# Design review: a nanobody against a cyanobacterial STAS domain

This site asks one small binder to solve several chemical problems at once. Part of the surface is a helix face with an alanine, a tyrosine and a methionine, which suits nonpolar contact. Beside it are acidic side chains that call for positive charge or hydrogen bonds, a lone arginine with glutamines nearby, and serine-rich loops. The target is a STAS domain-containing protein from Cyanophyceae, and the binder is a nanobody. Every structure here is a computed model, and every verdict on binding is a prediction with no measured affinity behind it.

Target sequence: MSFAIRVIKPSSFLSVAATNLFLTEIKKAIASNAAIVLVDFERIPSMSSANFLTVVKALKLVRSSGCKLFLCSLSQQIRMLFELTGLDQVVTILSDADEFAAYVQMQRATVEVPRQPKVEIEATQVDALKLAS

Starting nanobody sequence: QVQLVESGGGLVQAGGSLRLSCAASGSDLTFASMGWYRQAPGKQREVVATSLYNGQTLYADSVKGRFTISRDNDKNTVDLQMNNLKPEDTADYYCRASTSSRDRATLAYWGQGTQVTVSS

Structure prediction before any mutation:
Amino acid sequence: MSFAIRVIKPSSFLSVAATNLFLTEIKKAIASNAAIVLVDFERIPSMSSANFLTVVKALKLVRSSGCKLFLCSLSQQIRMLFELTGLDQVVTILSDADEFAAYVQMQRATVEVPRQPKVEIEATQVDALKLAS
Amino acid sequence: QVQLVESGGGLVQAGGSLRLSCAASGSDLTFASMGWYRQAPGKQREVVATSLYNGQTLYADSVKGRFTISRDNDKNTVDLQMNNLKPEDTADYYCRASTSSRDRATLAYWGQGTQVTVSS
Repeated sequence: MSFAIRVIKPSSFLSVAATNLFLTEIKKAIASNAAIVLVDFERIPSMSSANFLTVVKALKLVRSSGCKLFLCSLSQQIRMLFELTGLDQVVTILSDADEFAAYVQMQRATVEVPRQPKVEIEATQVDALKLAS
Repeated sequence: QVQLVESGGGLVQAGGSLRLSCAASGSDLTFASMGWYRQAPGKQREVVATSLYNGQTLYADSVKGRFTISRDNDKNTVDLQMNNLKPEDTADYYCRASTSSRDRATLAYWGQGTQVTVSS
């Protein structure tokens, strides 16, 4: 059995446009029938309440689609938001992308387990470059 | 400086049990995850079990039902109870602990490893 894996690594939540790009990437992963979605927060040091609500909306979409959802690389501030809302009890939060890759490979994920920054760069850097230009 | 020290490895016959222990020493750190990895000769390092900060545990399929991870946050220790050991469990076992970024970086720490040999 093969699995489709999508890694979404947002670069910013500082603007409405950047936040909408995140939602778009989530919807694309669902539309492509991804079996597993990882959201990697390595580039996001903190979130406003508005950012957090948008993230929660996106996570609900992934869960309702039947995709397995993993998060990683949460800062302490972001982890606190999940703890205060109890959402840390309903999502799997790993420490980093290496931990994700180890478990996904052990669970017969497809050969496209993304450990390489270029997959993340293509998903998020292309969108960021369009915004910057 | 954080140091992770593993203990409890050794030689055991198939069907036997071992308990590995890992103690973290150093500054006052809160770890987002603590867990065990292993590496057999000629193979890539693989995850065995992880204890996440919310109490959730994750296990590799090959060890589910045989291995149990437990964590003591007061002592910053993580133990791996290994039951019904098989020759394919022979490996160097490594403790890994990682912190969540307070701002921008996640720091991961590794122990030096403890050897487990399971003879048939």

Residues are counted sequentially along each chain. In the starting model, the binder's framework residues Y37, E46 and V47 lie against target A102, Y103 and M106, joined by T50 and L58 of CDR2. Elsewhere in CDR2, Y53 lies on R79 and E83, N54 bonds to the backbone of D88, and Q56 bonds to T92. In CDR3, R96 forms salt bridges with D96 and E99. Each step below mutates the current best design, called the parent.

1. Engineered into the parent, the CDR3 mutations R96M and S101H were predicted to loosen binding to the target by a wide margin, so the parent stayed. R96 had paired with target D96 and E99, while S101 had only brushed L74, S75 and Q76. The mutant could not be placed with confidence. Methionine has no charge to offer two acids, a likely part of the problem, though histidine's share is unknown.

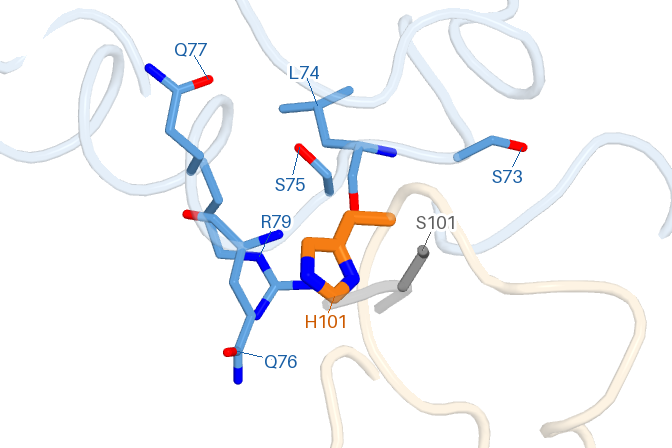
Close-up of S101H laid onto the parent's pose, with the old side chain in gray, the new one in orange and target residues S73, L74, S75, Q76, Q77 and R79 in blue. These views use one predicted model apiece and draw its polar contacts as dashes; a bond that most other predictions lack is treated as absent in the text.

2. The form of the binder carrying Y53Q in CDR2 and R104V in CDR3 was predicted to grip the target more tightly, and it became the new parent. Y53 had lain against target R79 and E83; Q53 instead hydrogen-bonded to R79. Residue 104 had no steady contact before or after. Glutamine's polar side chain probably suits the arginine, although some framework packing on Y103 and M106 was lost.

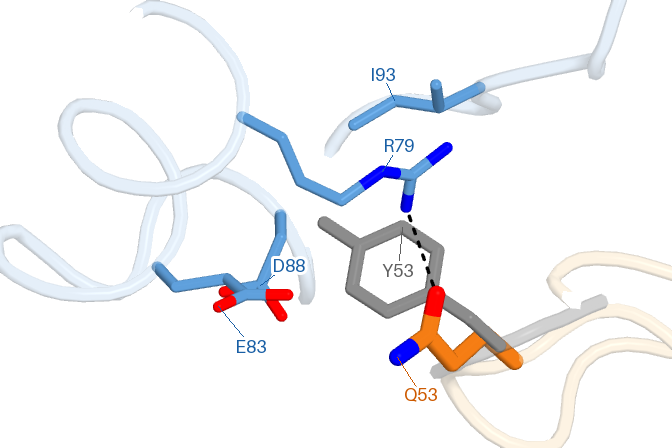
Close-up of Y53Q beside target residues R79, E83, D88 and I93.

3. There was reason to expect that N54T and L58W, both in CDR2, would make binding to the target much weaker, and the parent was kept. N54 had bonded through its side chain to the backbone of target D88, and L58 had touched L94 lightly. Neither replacement could be modelled in a trustworthy position. Tryptophan's bulk may be hard to fit at 58, but the two changes cannot be separated.

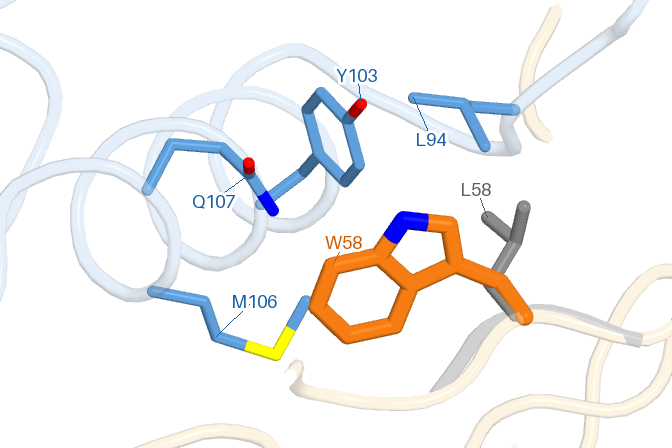
Close-up of L58W laid onto the parent's pose, near target residues L94, Y103, M106 and Q107.

4. Engineered into the parent, N54R in CDR2 and D103N in CDR3 were predicted to loosen binding to the target greatly, so neither was carried forward. R54 gained a salt bridge with target D88 in place of N54's bond to that residue's backbone. D103 had packed on S75 and bonded to the backbone of Q76, whereas N103 only grazed E42. That loss may matter, but the contacts do not explain so large a drop.

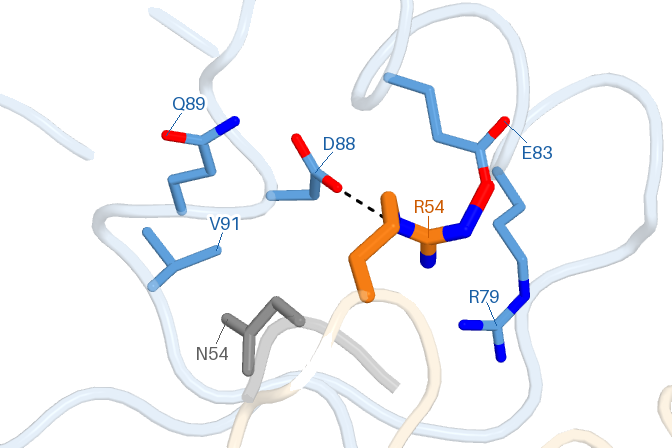
Close-up of N54R with target residues R79, E83, D88, Q89 and V91.

5. The R102Y and T106S form of the binder, changed twice in CDR3, was predicted to grip the target more tightly and became the parent. R102 had bonded to the backbone of target E42; Y102 packed on Q77 and made backbone hydrogen bonds to S75, Q76 and Q77. T106 had no steady contact, while S106 bonded to the backbone of S95. The whole pose shifted, and S33, S100 and S101 also gained bonds, so the benefit probably belongs to the new arrangement rather than to one side chain.

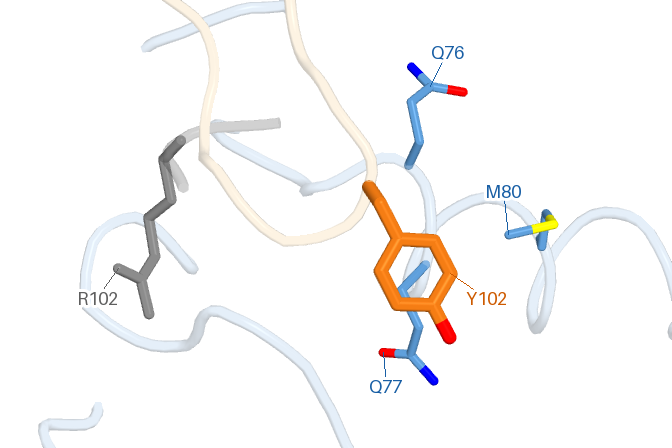
Close-up of R102Y, with the old binder laid onto the new pose, near target residues Q76, Q77 and M80.

6. There was reason to expect that Q53S in CDR2 and S101T in CDR3 would make binding to the target far weaker, and the parent stayed. Q53 had hydrogen-bonded to target Q76 and R79; S53 held nothing steadily. At 101, a backbone pairing with Q76 gave way to slight touches. Serine is probably too short to replace glutamine here, though the threonine may have contributed too.

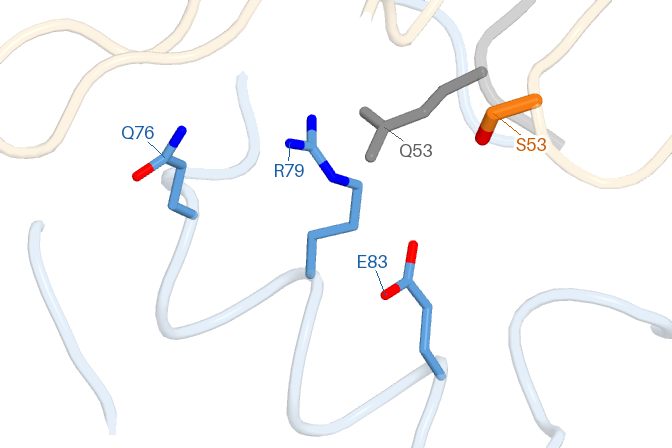
Close-up of Q53S with target residues Q76, R79 and E83.

7. Engineered into the parent, the CDR3 mutations R96S and A105S were predicted to loosen binding to the target severely, and they were dropped. R96 had held target D96 and E99 by salt bridges, and A105 had packed on S73. No reliable placement emerged for the mutant. Serine, like methionine at this position, carries no positive charge for those acids, which is the likelier cause, but A105S was not tested alone.

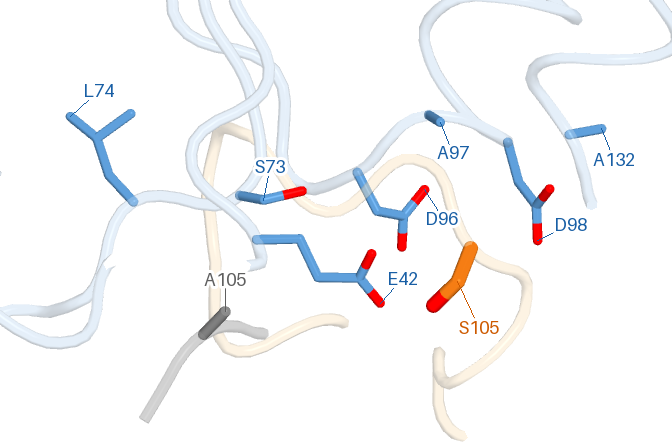
Close-up of A105S laid onto the parent's pose, near target residues E42, S73, L74, D96, A97, D98 and A132.

8. The form of the binder with Q53Y in CDR2 and Y102W in CDR3 was predicted to grip the target much less tightly, leaving the parent in place. Y53 packed on target R79 and E83 and bonded to D88, but Q53's bonds to Q76 and R79 were gone. W102 kept the backbone bonds and spread onto Q76, Q77 and M80. Losing glutamine's polar contacts may have hurt, yet the contacts alone do not account for the size of the fall.

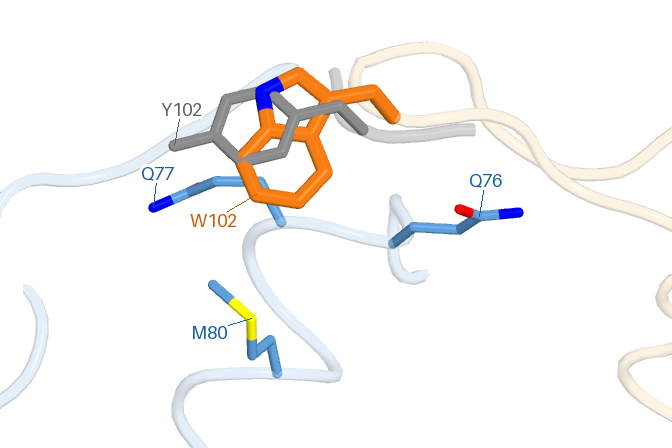
Close-up of Y102W with target residues Q76, Q77 and M80.

9. There was reason to expect that T50V and Y59T in CDR2, with S101K and S106N in CDR3, would make binding to the target far weaker, and the parent was retained. T50 had bonded to target Y103, Y59 had touched it lightly, S101 had paired with Q76 through its backbone, and S106 had bonded to the backbone of S95. The mutant had no dependable pose. Valine cannot replace threonine's side-chain hydrogen bond, one plausible cause among four changes.

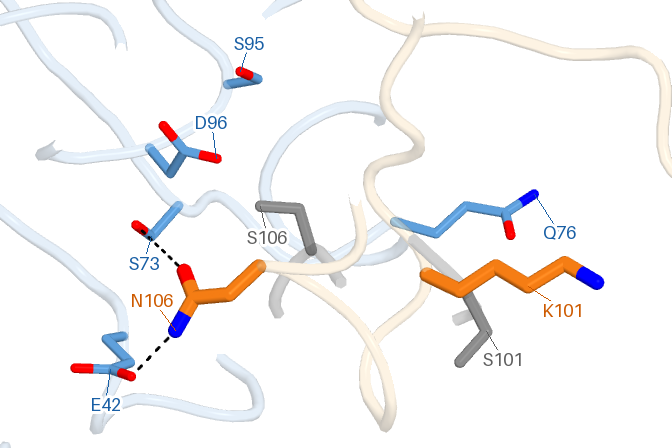
Close-up of S106N and S101K near target residues E42, S73, Q76, S95 and D96.

10. Engineered into the parent, Q53M in CDR2 and S106Y in CDR3 were predicted to loosen binding to the target by a large margin, so the parent remained. Q53 had bonded to target Q76 and R79, and S106 to the backbone of S95. The model could not settle the mutant on the site. Methionine is long enough but lacks glutamine's hydrogen-bonding amide, and tyrosine adds much bulk at 106; either could be responsible.

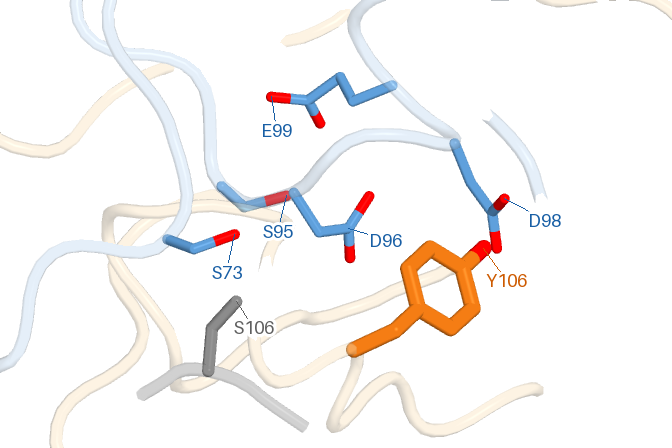
Close-up of S106Y laid onto the parent's pose, near target residues S73, S95, D96, D98 and E99.

11. The form of the binder carrying Q56S in CDR2 and S98G in CDR3 was predicted to grip the target far less tightly, and it was set aside. Q56 had packed on target T92, and S98 had hydrogen-bonded to S95. Confidence in the mutant's placement was lost. Serine's shorter side chain may not cover T92, but the share owed to glycine is unresolved.

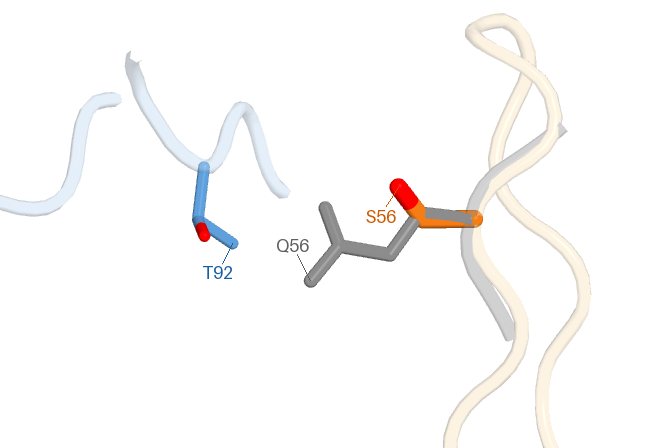
Close-up of Q56S laid onto the parent's pose, beside target residue T92.

12. There was reason to expect that S98A and V104R, both in CDR3, would make binding to the target stronger, and this design became the parent. S98's bond to target S95 disappeared, leaving A98 with light touches on S95 and D96. R104, a return to the starting residue, only skimmed L74 and S75. Contacts made by Y102, D103 and S106 also thinned, so the listed contacts do not explain the gain.

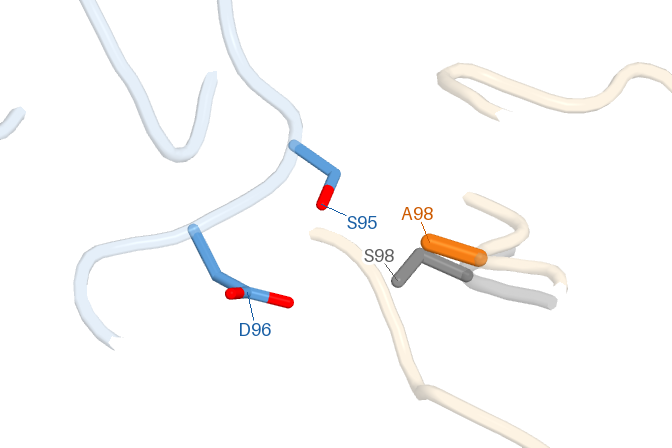
Close-up of S98A with target residues S95 and D96.

13. Engineered into the parent, S33W in CDR1 and N54Y in CDR2 were predicted to loosen binding to the target drastically, and the parent was kept. S33 had bonded to target S95 and E99, and N54 to the backbone of D88. The mutant found no convincing pose. Two small polar residues had become large aromatic ones, so crowding is a reasonable suspicion, though which position suffered is unclear.

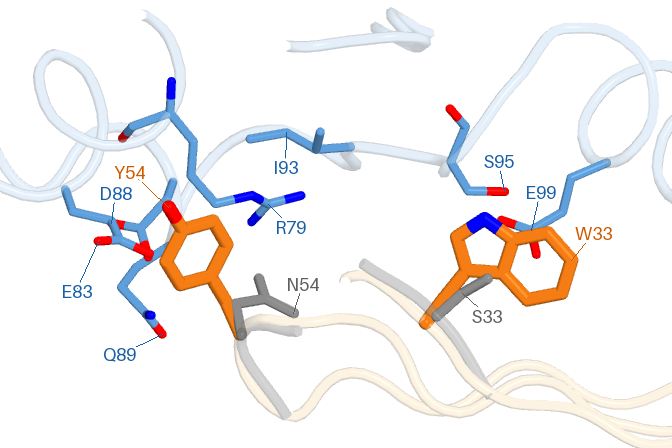
Close-up of N54Y and S33W laid onto the parent's pose, near target residues R79, E83, D88, Q89, I93, S95 and E99.

14. The form of the binder with S100N, Y102D, D103L and S106P, all in CDR3, was predicted to grip the target more tightly and became the parent. N100 kept the bond to target Q76. D102 bonded to Q77 and paired through its backbone with Q76 and Q77. L103 packed on P45 and Q77, where D103 had barely reached, and P106 traded a bond to the backbone of S95 for packing on S73 and S95. Nonpolar leucine probably suits P45, but the four changes were never separated.

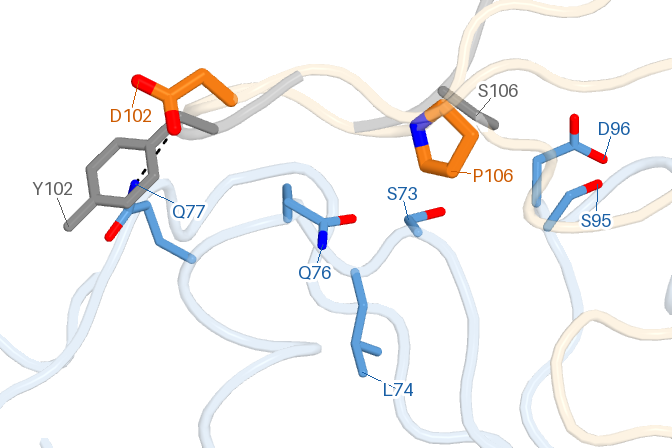
Close-up of Y102D and S106P with target residues S73, L74, Q76, Q77, S95 and D96.

15. There was reason to expect that N54H in CDR2 and L103R in CDR3 would make binding to the target weaker, and the parent stayed. H54 bonded to target D88 and packed on D88 and Q89, so that corner was not bare. R103 gave up L103's packing on P45 and Q77 for a bond to S46, and contacts from A32 and S33 to S95 were also lost. Swapping a nonpolar side chain for a charged one beside proline may be part of the cost.

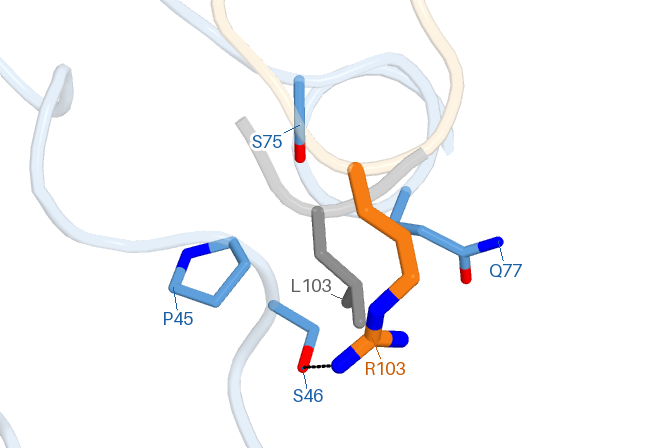
Close-up of L103R near target residues P45, S46, S75 and Q77.

16. Engineered into the parent, S33K in CDR1 and R96G in CDR3 were predicted to loosen binding to the target by a wide margin, and neither was kept. S33 had bonded to target S95 and E99; R96 had bonded to S95 and formed salt bridges with D96 and E99. The mutant had no credible placement. Glycine removes the arginine's charge entirely, and the lysine at 33 evidently did not make up for it.

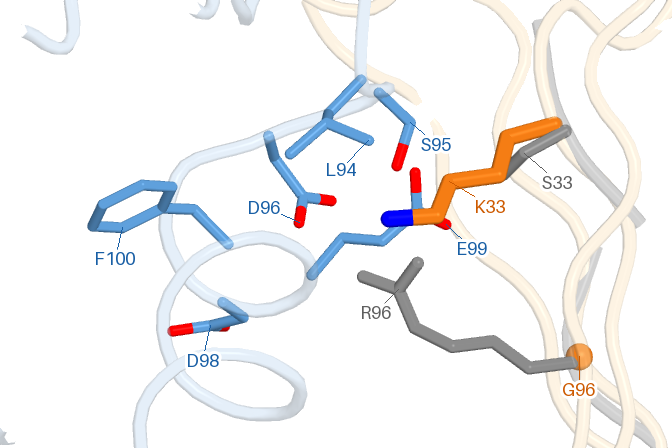
Close-up of S33K and R96G laid onto the parent's pose, near target residues L94, S95, D96, D98, E99 and F100.

The best design overall was therefore the one from step 14, predicted to bind far more strongly than the start. It differs from the start by Y53Q, S98A, S100N, R102D, D103L and T106P.

Final nanobody sequence: QVQLVESGGGLVQAGGSLRLSCAASGSDLTFASMGWYRQAPGKQREVVATSLQNGQTLYADSVKGRFTISRDNDKNTVDLQMNNLKPEDTADYYCRAATNSDLRAPLAYWGQGTQVTVSS

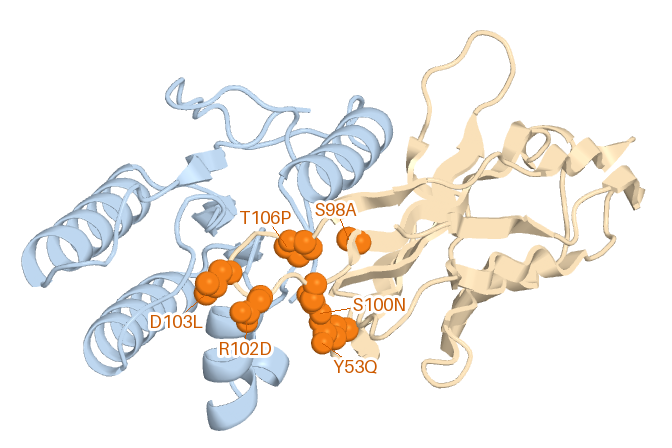
The whole final complex, with the target in pale blue, the binder in pale orange and the side chains that differ from the start as orange spheres.

What this target wants, as far as the predictions go, is a charged anchor surrounded by well-fitted small and polar contacts. The clearest case is binder R96, facing target D96 and E99: methionine, serine and glycine each came with a severe predicted loss, so the predictions favor keeping arginine. At 53, they favor glutamine, long and polar enough to reach R79; designs with serine, methionine or a return to tyrosine all fared much worse, though always alongside another change.

N54 is best left alone. Threonine, arginine, tyrosine and histidine all appeared in weaker designs, even when a new contact with D88 formed, so adding charge there is no safe shortcut. S33 also favors staying small and polar, since the tryptophan and lysine designs both failed badly. T50, Q56 and L58 hold the Y103 and T92 side of the interface, and the single replacement tried at each came with a large predicted loss, again in company.

In CDR3, S101 tolerated none of histidine, threonine or lysine in the combinations tried, and its backbone pairing with Q76 is worth protecting. Residue 102 works largely through its backbone, and aspartate is the current choice. Leucine at 103 favors packing on P45, while arginine there coincided with a loss. Proline at 106 belongs to the best design, whereas asparagine and tyrosine came in poor ones. Alanine at 98 shows that a lost hydrogen bond need not be costly, and 104 seems indifferent to valine or arginine.

The predictions therefore favor keeping R96, Q53 and N54, avoiding bulk at 33 and 54, and testing the CDR3 changes singly, since their separate contributions remain unknown.